The starting design was an 81-residue helical minibinder that lay across the strands and adjoining loops of a YugN-like family protein from Bacillales. Every structure and outcome described here came from a prediction model, so the effects on binding are presumably sensible estimates, but none was measured.

Target sequence: MKIENTGLEGVEIEFQAIEDIMEGAGFHYVYDYERVTFDYKIVIQGDIYYLRVQAHAVEGEVPSPHGIVKITNVLLGKHYYPHGVEYDEEFSKQITDKCNKKLESVKDSILSEAK

Starting binder sequence: GSLTKKEIAEIIQKIFVDVLNARKGNLTREDEYVIKFHVSEALSDKGYAVKYVANPIREMLEAFRSKGKEGADEYLKKYSQ

Here is the predicted structure of the unmutated complex.
């Protein structure tokens, strides 16, 4: 599912700053071309879910520390190896509440480092 | 950090083959993200970030696009040296 109205969408930030904030909060990231994806793993009763924060380069390139990225989407998905993360299902309140708490844990730091 | 280049190459190759088979031989640019994501998850308990293996994955996929699976396998064999 897409998590709407997080307050993070459209925020521009140096890659080094968002990298430090997100990794310090337990996210890992992957990147491809001009995109970066930060993933936080949630395990409930053997099912694996990811809170996903996507951004793209607006200045420089990922993973250049002085590059600027713009946050585009916040997503919640279920992991289906080897297909990837799937978004088109119903997610419990337990999972969505965990996602919201995790997002609040990084939001102030991201906004304080925003351009 | 106790993983060798050979061990890393074996992890990458397994995940590459699994994703390639799920896509019936037709990889897209999005599948580079999928492969990197699964490799990152396989290495996370070892403290490896994907940034340390992102270039080998990208180069393997470039070899795949140029020479097919044989090119990808040849690249990973060289990497594992």
């Amino acid at each position: 599912m897409k998590i709407e109205n997080t307050g993070l969408e459209g925020v521009e930030i140096e890659f080094q700053a968002i990298e430090d904030i997100m990794e310090g909060a337990g996210f890992h990231y992957v990147y491809d071309y001009e995109r970066v994806t930060f993933d936080y793993k949630i395990v409930i009763q053997g099912d694996i879910y990811y809170l996903r924060v996507q951004a793209h380069a607006v200045e420089g390139e990922v993973p250049s520390p002085h590059g600027i990225v713009k946050i585009t989407n916040v997503l919640l998905g279920k992991h289906y190896y080897p297909h990837g993360v799937e978004y088109d299902e119903e997610f419990s309140k337990q999972i969505t509440d965990k996602c919201n708490k995790k997002l609040e844990s990084v939001k102030d730091s991201i906004l304080s480092e925003a351009k | 950090g106790s993983l060798t280049k050979k061990e890393i190459a074996e992890i990458i190759q397994k995940i590459f083959v699994d994703v390639l088979n799920a896509r019936k031989g037709n990889l897209t640019r999005e599948d580079e993200y999928v492969i990197k994501f699964h490799v990152s998850e396989a290495l996370s308990d070892k403290g490896y970030a994907v940034k340390y293996v992102a270039n080998p994955i990208r180069e393997m996929l470039e070899a795949f696009r140029s020479k097919g699976k044989e090119g990808a396998d040849e690249y990973l064999k060289k990497y594992s040296q």

The binder's second helix supplied most of the interface. Its Tyr33 rested among target Val30, Tyr31, Asp32, Arg35 and Thr37, its Phe37 against target Asp39, Tyr50, His79 and Val85, and its His38 against target His79, Tyr81 and Pro82. From the first helix, Asp18 and Arg23 hydrogen-bonded to target Tyr81 and His83, respectively, while Ala54 of the third helix met target Tyr31.

The first trial made the substitution Ser44Arg in the second helix, where serine only grazed target His28. The variant ranked higher and became the current lead. Arginine lay against His28 and hydrogen-bonded to it, and a salt bridge appeared between binder Lys36 and target Asp32. The longer side chain probably spanned a gap that serine could not.

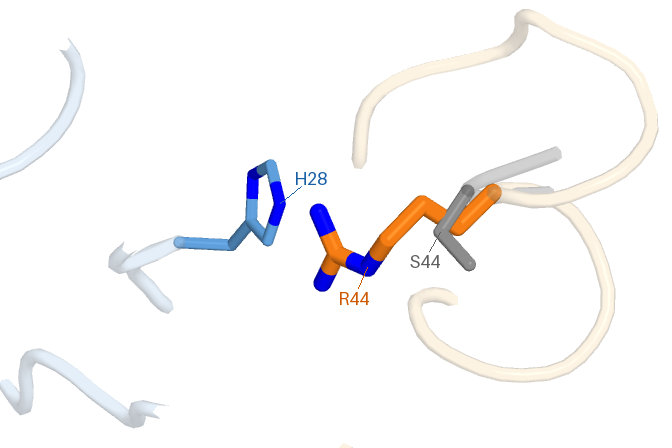
Ser44Arg beside target His28, with the old side chain in gray, the new one in orange and the target in blue. Only one of the repeated predictions is pictured each time, with dashes for its possible hydrogen bonds; the discussion ignores those that don't recur across predictions.

Arg44Asn then replaced that arginine, the partner of target His28, with a neutral amide. The ranking hardly moved, and arginine was retained. Asparagine reproduced both the hydrogen bond and the packing, which suggested that engaging the histidine mattered more than carrying a positive charge.

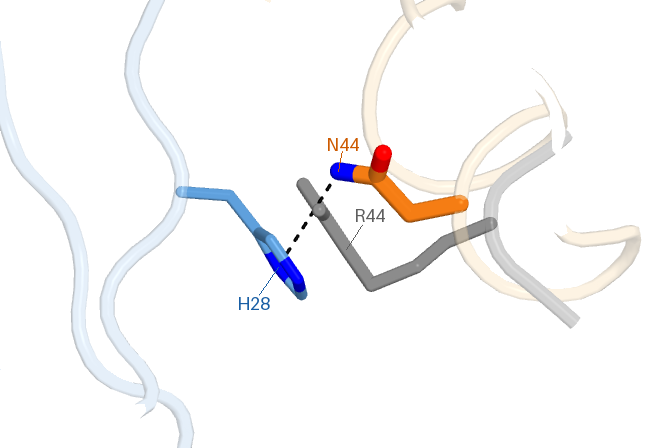
Arg44Asn beside target His28.

In the current lead, binder Tyr33 contacted target Val30, Thr37 and Arg52, with a hydrogen bond to the last. The substitution Tyr33Asp brought a large predicted loss. Aspartate formed a salt bridge with target Arg35 but kept none of the tyrosine's contacts. An ion pair, which must compete with water, was apparently a poor exchange for an aromatic ring spread over the strands.

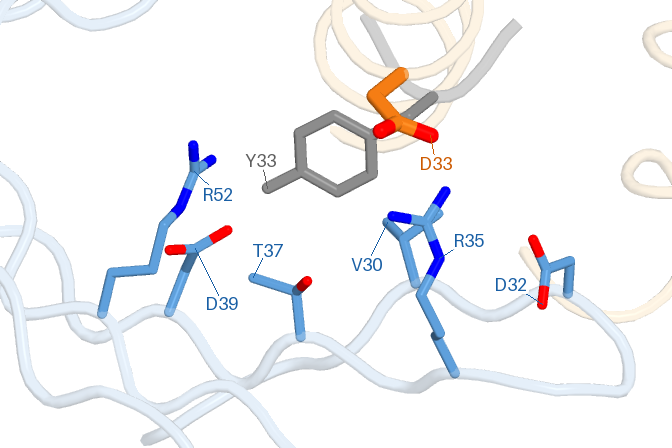
Tyr33Asp among target Val30, Asp32, Arg35, Thr37, Asp39 and Arg52.

His38Leu altered the second helix where histidine hydrogen-bonded to target His79 and leaned on Tyr81 and Pro82. It ranked level with the current lead and was not adopted. Leucine gave up His79 but still covered the two loop residues, so nonpolar contact with their rings may have been the more useful part of the histidine's role.

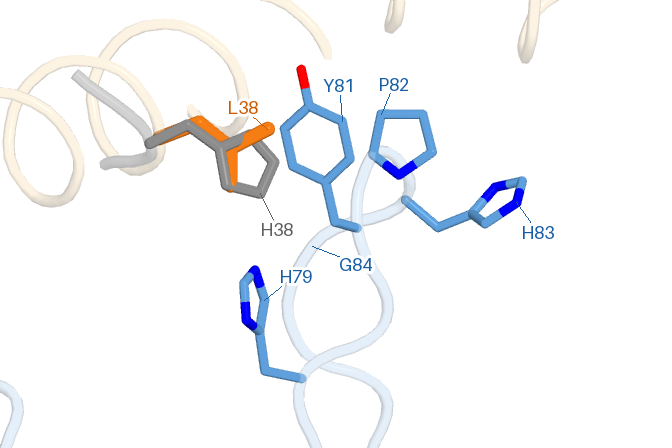
His38Leu with target His79 and Tyr81 through Gly84.

Lys36Arg exchanged one cation for another in the same helix. The lysine had touched target Val30, bonded to the backbone of Tyr31 and paired with Asp32. This variant was expected to be a stronger binder and took over as the current lead. Arginine itself only rested against Asp32, but binder Tyr33 gained a hydrogen bond to the backbone of target Val30, binder Val34 reached target Gly84, and binder Glu62 bonded to the target's own Tyr33. The benefit may therefore have come from a broader settling of the interface.

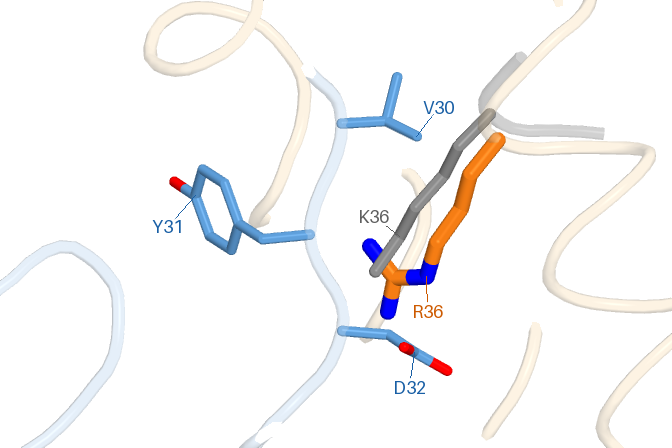
Lys36Arg with target Val30, Tyr31 and Asp32.

With binder Arg36 in place, Arg44Ser restored the original residue at the site that gripped target His28. The design ranked far lower. Serine again scarcely reached the histidine, and the third helix lost contacts from Val50 to target Tyr31 and from Glu62 to target Tyr33. The result supported the view that this position needed enough length to engage His28.

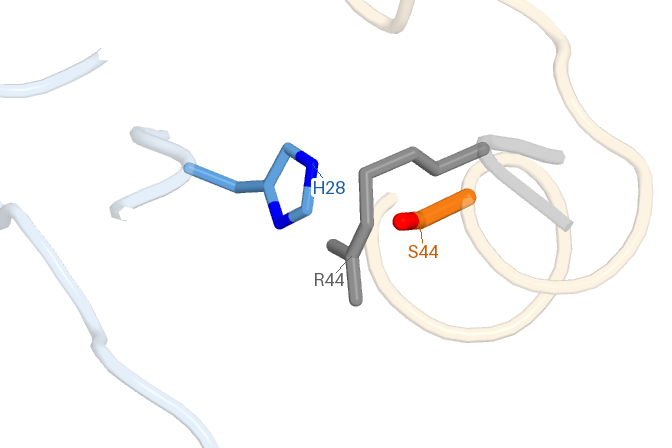
Arg44Ser beside target His28.

The next trial, Arg65Ser, shortened a third-helix side chain that hydrogen-bonded to target Tyr33. A large predicted loss followed. Serine had no lasting contact with the target, and the bond from binder Glu62 to the same tyrosine vanished as well. The arginine plausibly helped hold this end of the helix against the target loop.

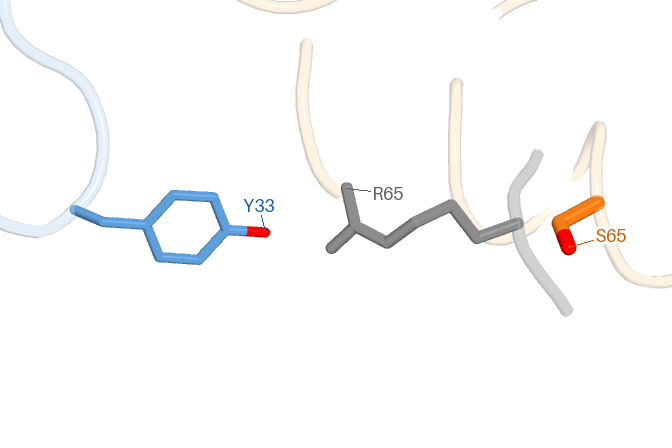
Arg65Ser beside target Tyr33.

On the first helix, Ile15Tyr placed an aromatic ring where isoleucine just brushed target Tyr81. Predicted binding was essentially unchanged, and isoleucine stayed. The new ring did settle against Tyr81, but binder Asp18 withdrew from target Pro82 and binder Phe37 from target Val85. These changes may have cancelled out.

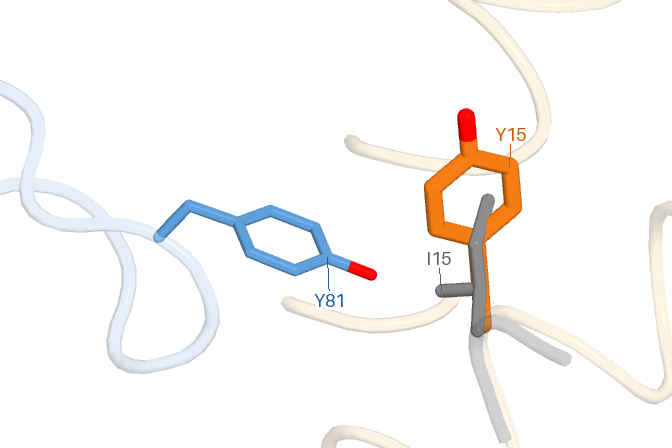
Ile15Tyr beside target Tyr81.

Glu30Asp removed a methylene from the second-helix residue that formed a salt bridge with target Arg35. The variant ranked neither higher nor lower and was set aside. Aspartate preserved the bridge, and the backbone of binder Arg29 also bonded to Arg35. The flexible target arginine seemed able to meet a carboxylate at either length.

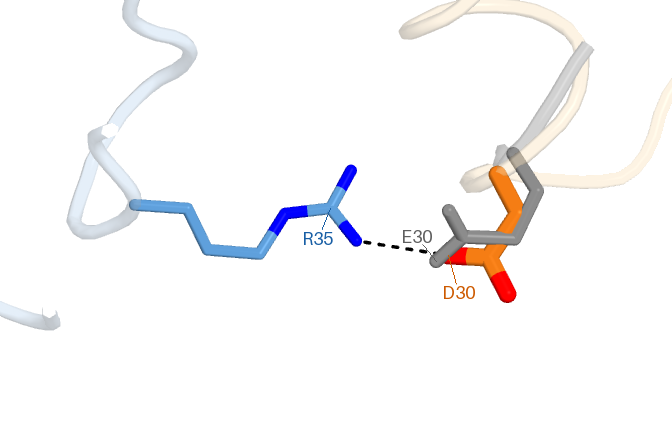
Glu30Asp beside target Arg35.

His38Tyr enlarged the ring that faced target His79, Tyr81 and Pro82. There was no appreciable predicted gain or loss, so the current lead stood. Tyrosine maintained those contacts and added a hydrogen bond to the backbone of target Gly84. Meanwhile binder Phe37 left target Val85 and binder Glu62 released target Tyr33, perhaps offsetting the addition.

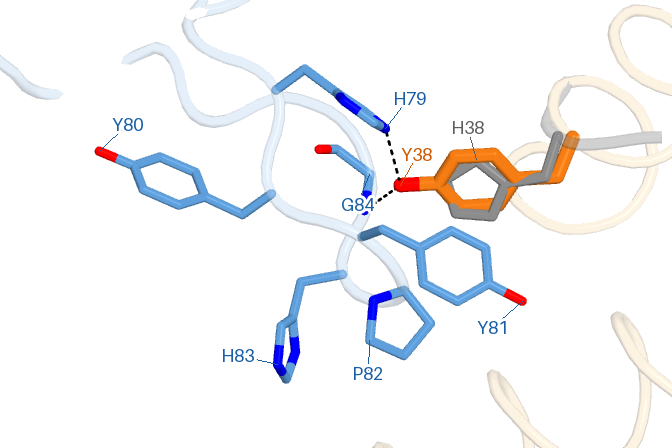
His38Tyr with target His79 through Gly84.

Binder Arg58, in the third helix, lay against target Tyr33. With Arg58Leu, the design was expected to be a much weaker binder. Leucine found no stable partner, binder Val50 separated from target Tyr29 and Tyr31, and binder Tyr33 lost its packing against target Thr37. Arginine offers an aromatic ring a long chain and a flat, charged end, and the shorter leucine probably could not stand in for them.

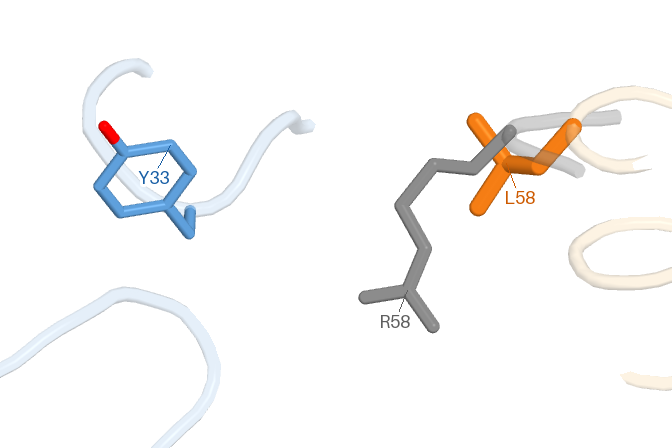
Arg58Leu beside target Tyr33.

Glu41Ala trimmed a second-helix glutamate that touched target Tyr50 and hydrogen-bonded to it. The two designs ranked about equally, and glutamate was kept. Alanine made no persistent contact, and binder His38 lost its bond to target His79 and its contact with Pro82. The contacts did not explain why these losses cost so little.

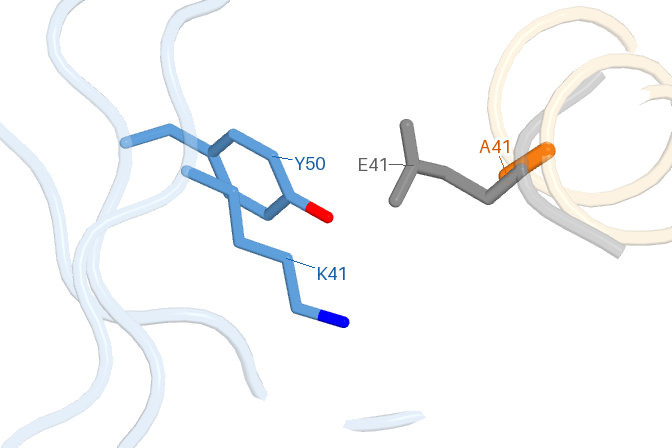
Glu41Ala with target Lys41 and Tyr50.

Arg44Pro put a cyclic residue in place of the arginine bonded to target His28. The predicted loss was large. Proline did not engage the target, although binder Lys46 now met His28. Like serine, proline lacked the hydrogen bond that arginine and asparagine supplied, and it may also have distorted the second helix.

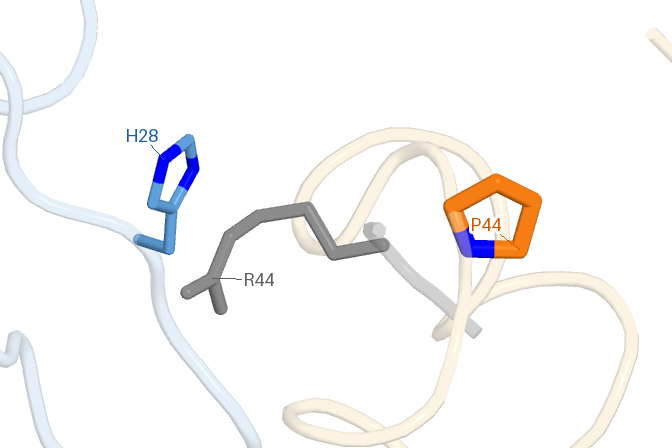
Arg44Pro beside target His28.

In the third helix, Val50Phe enlarged a nonpolar side chain that sat against target Tyr29 and Tyr31. It gave a predicted gain and was carried forward in the current lead. Phenylalanine contacted target Val30 and Tyr31, with no contact changes elsewhere. Its broad ring probably covered this stretch of strand more fully than valine had.

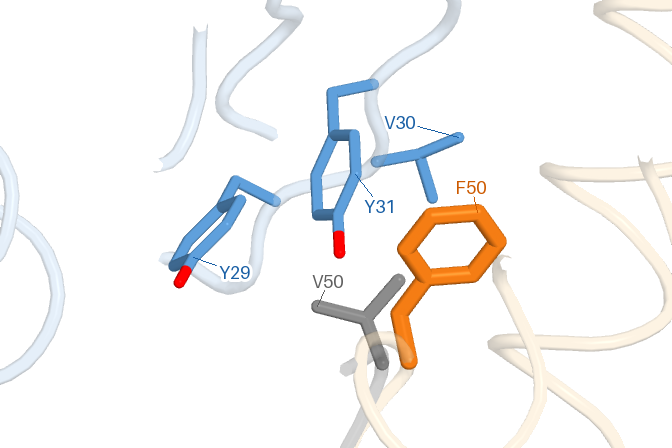
Val50Phe with target Tyr29, Val30 and Tyr31.

Ile15Trp revisited the first-helix isoleucine at the edge of target Tyr81. This variant ranked lower than the current lead. Tryptophan pressed against Tyr81, but binder Asp18 no longer packed there, and binder Arg23 lost its hydrogen bonds to target His83. The tolerated tyrosine had spared those interactions, so the bulkier indole may have displaced useful neighbours.

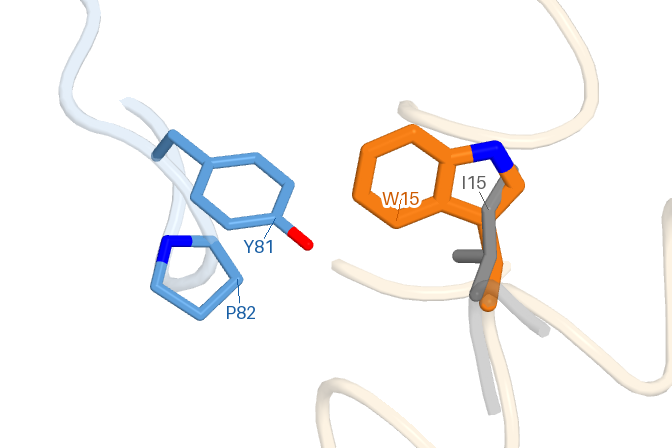
Ile15Trp with target Tyr81 and Pro82.

Ala54Pro changed the small third-helix residue that nestled against target Tyr31. The result was expected to be a far weaker binder. Proline held no contact with the target, binder Phe50 came away from target Val30 and Tyr31, and binder Lys51 and Arg58 paired with target Glu23 and Glu61, respectively. Proline cannot donate a helical backbone hydrogen bond, and it likely disturbed the helix and changed how the binder sat.

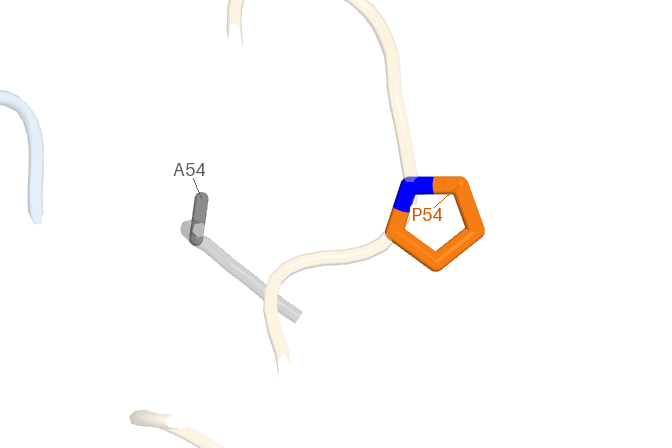
Ala54Pro, with the previous binder superimposed on the new pose.

Arg23Tyr replaced the first-helix arginine that bonded to both the backbone and the side chain of target His83. The ranking stayed much the same, and arginine remained. Tyrosine kept the backbone bond and laid its ring against the histidine, apparently an equivalent way of holding that residue.

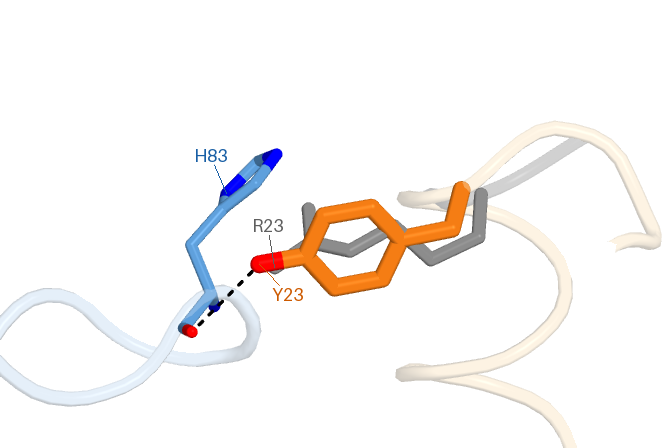
Arg23Tyr beside target His83.

His38Tyr was tried again, now alongside binder Phe50, at the site contacting target His79, Tyr81 and Pro82. Once more it left predicted binding about where it was, and histidine was retained. Tyrosine added bonds to the backbones of target Tyr80 and Gly84, while those from binder Tyr33 to target Thr37 and from binder Glu62 to target Tyr33 disappeared. Local gains again seemed to be balanced by losses farther away.

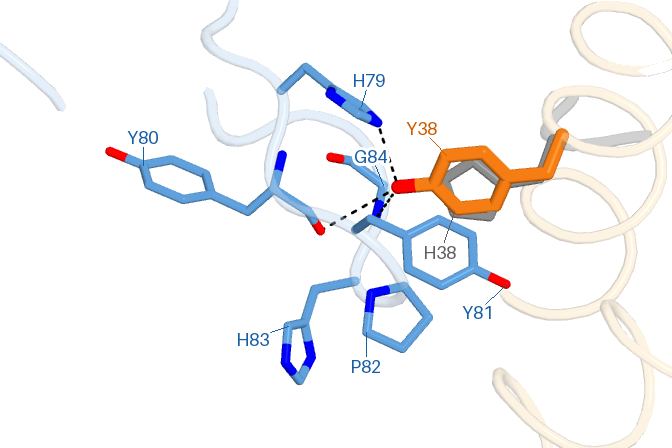
His38Tyr in the Phe50 binder, with target His79 through Gly84.

His38Arg introduced a long, charged side chain where histidine fitted against target His79, Tyr81 and Pro82. It ranked far below the current lead. Arginine made only a hydrogen bond to the backbone of Pro82, while binder Asp18 lost its packing with target Tyr81 and binder Arg23 its bonds to target His83. Histidine, leucine and tyrosine had all covered Tyr81 and Pro82, so the failure to do so was a likely cause.

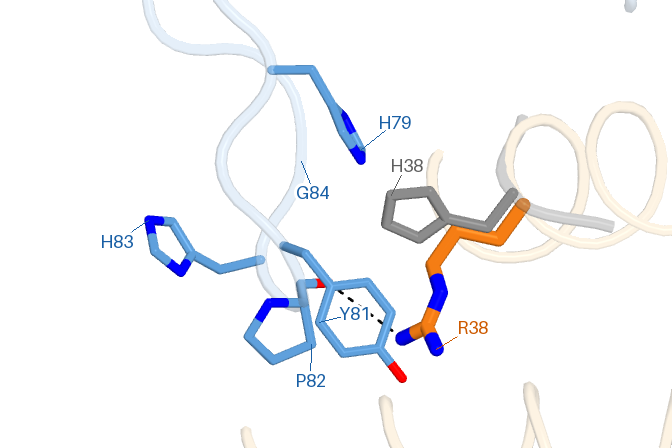
His38Arg with target His79 and Tyr81 through Gly84.

The best design overall carried Lys36Arg/Ser44Arg/Val50Phe. It ranked far higher than the starting design, and its interface was predicted with confidence.

Final binder sequence: GSLTKKEIAEIIQKIFVDVLNARKGNLTREDEYVIRFHVSEALRDKGYAFKYVANPIREMLEAFRSKGKEGADEYLKKYSQ

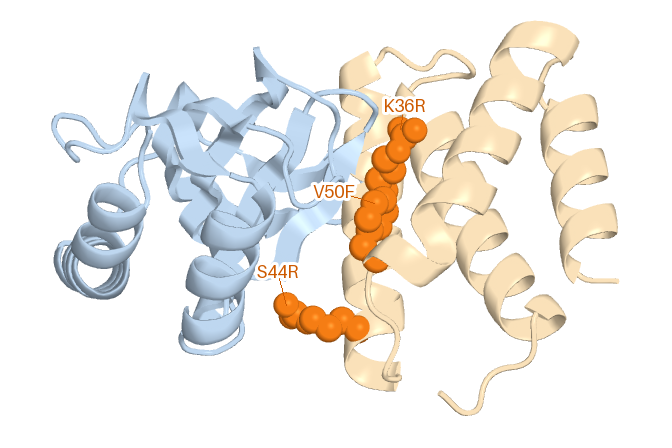
The final complex, with the target in pale blue, the binder in pale orange and the side chains that differ from the start as orange spheres.

For this target, the predictions favored a central helix presenting rings to the strands and the neighbouring loop. Binder position 33 did much better with tyrosine than with aspartate, and Phe37 made broad contact, although it was never varied. Position 38 called for a side chain able to cover target Tyr81 and Pro82, whether histidine, leucine or tyrosine. Position 44 suited a hydrogen-bonding residue that reached target His28, either arginine or asparagine, and position 36 preferred arginine to lysine.

On the third helix, the predictions favored phenylalanine at 50 and alanine at 54 against target Tyr31, with arginines at 58 and 65 toward target Tyr33, although the Arg65 bond was not evident in the final model. The binder had more latitude at positions 23, 30 and 41, which accepted tyrosine, aspartate and alanine, respectively. The predictions argued against proline in the contacting helices, charged replacements for the rings at 33 and 38, tryptophan at 15, and side chains too short to reach target His28 or Tyr33.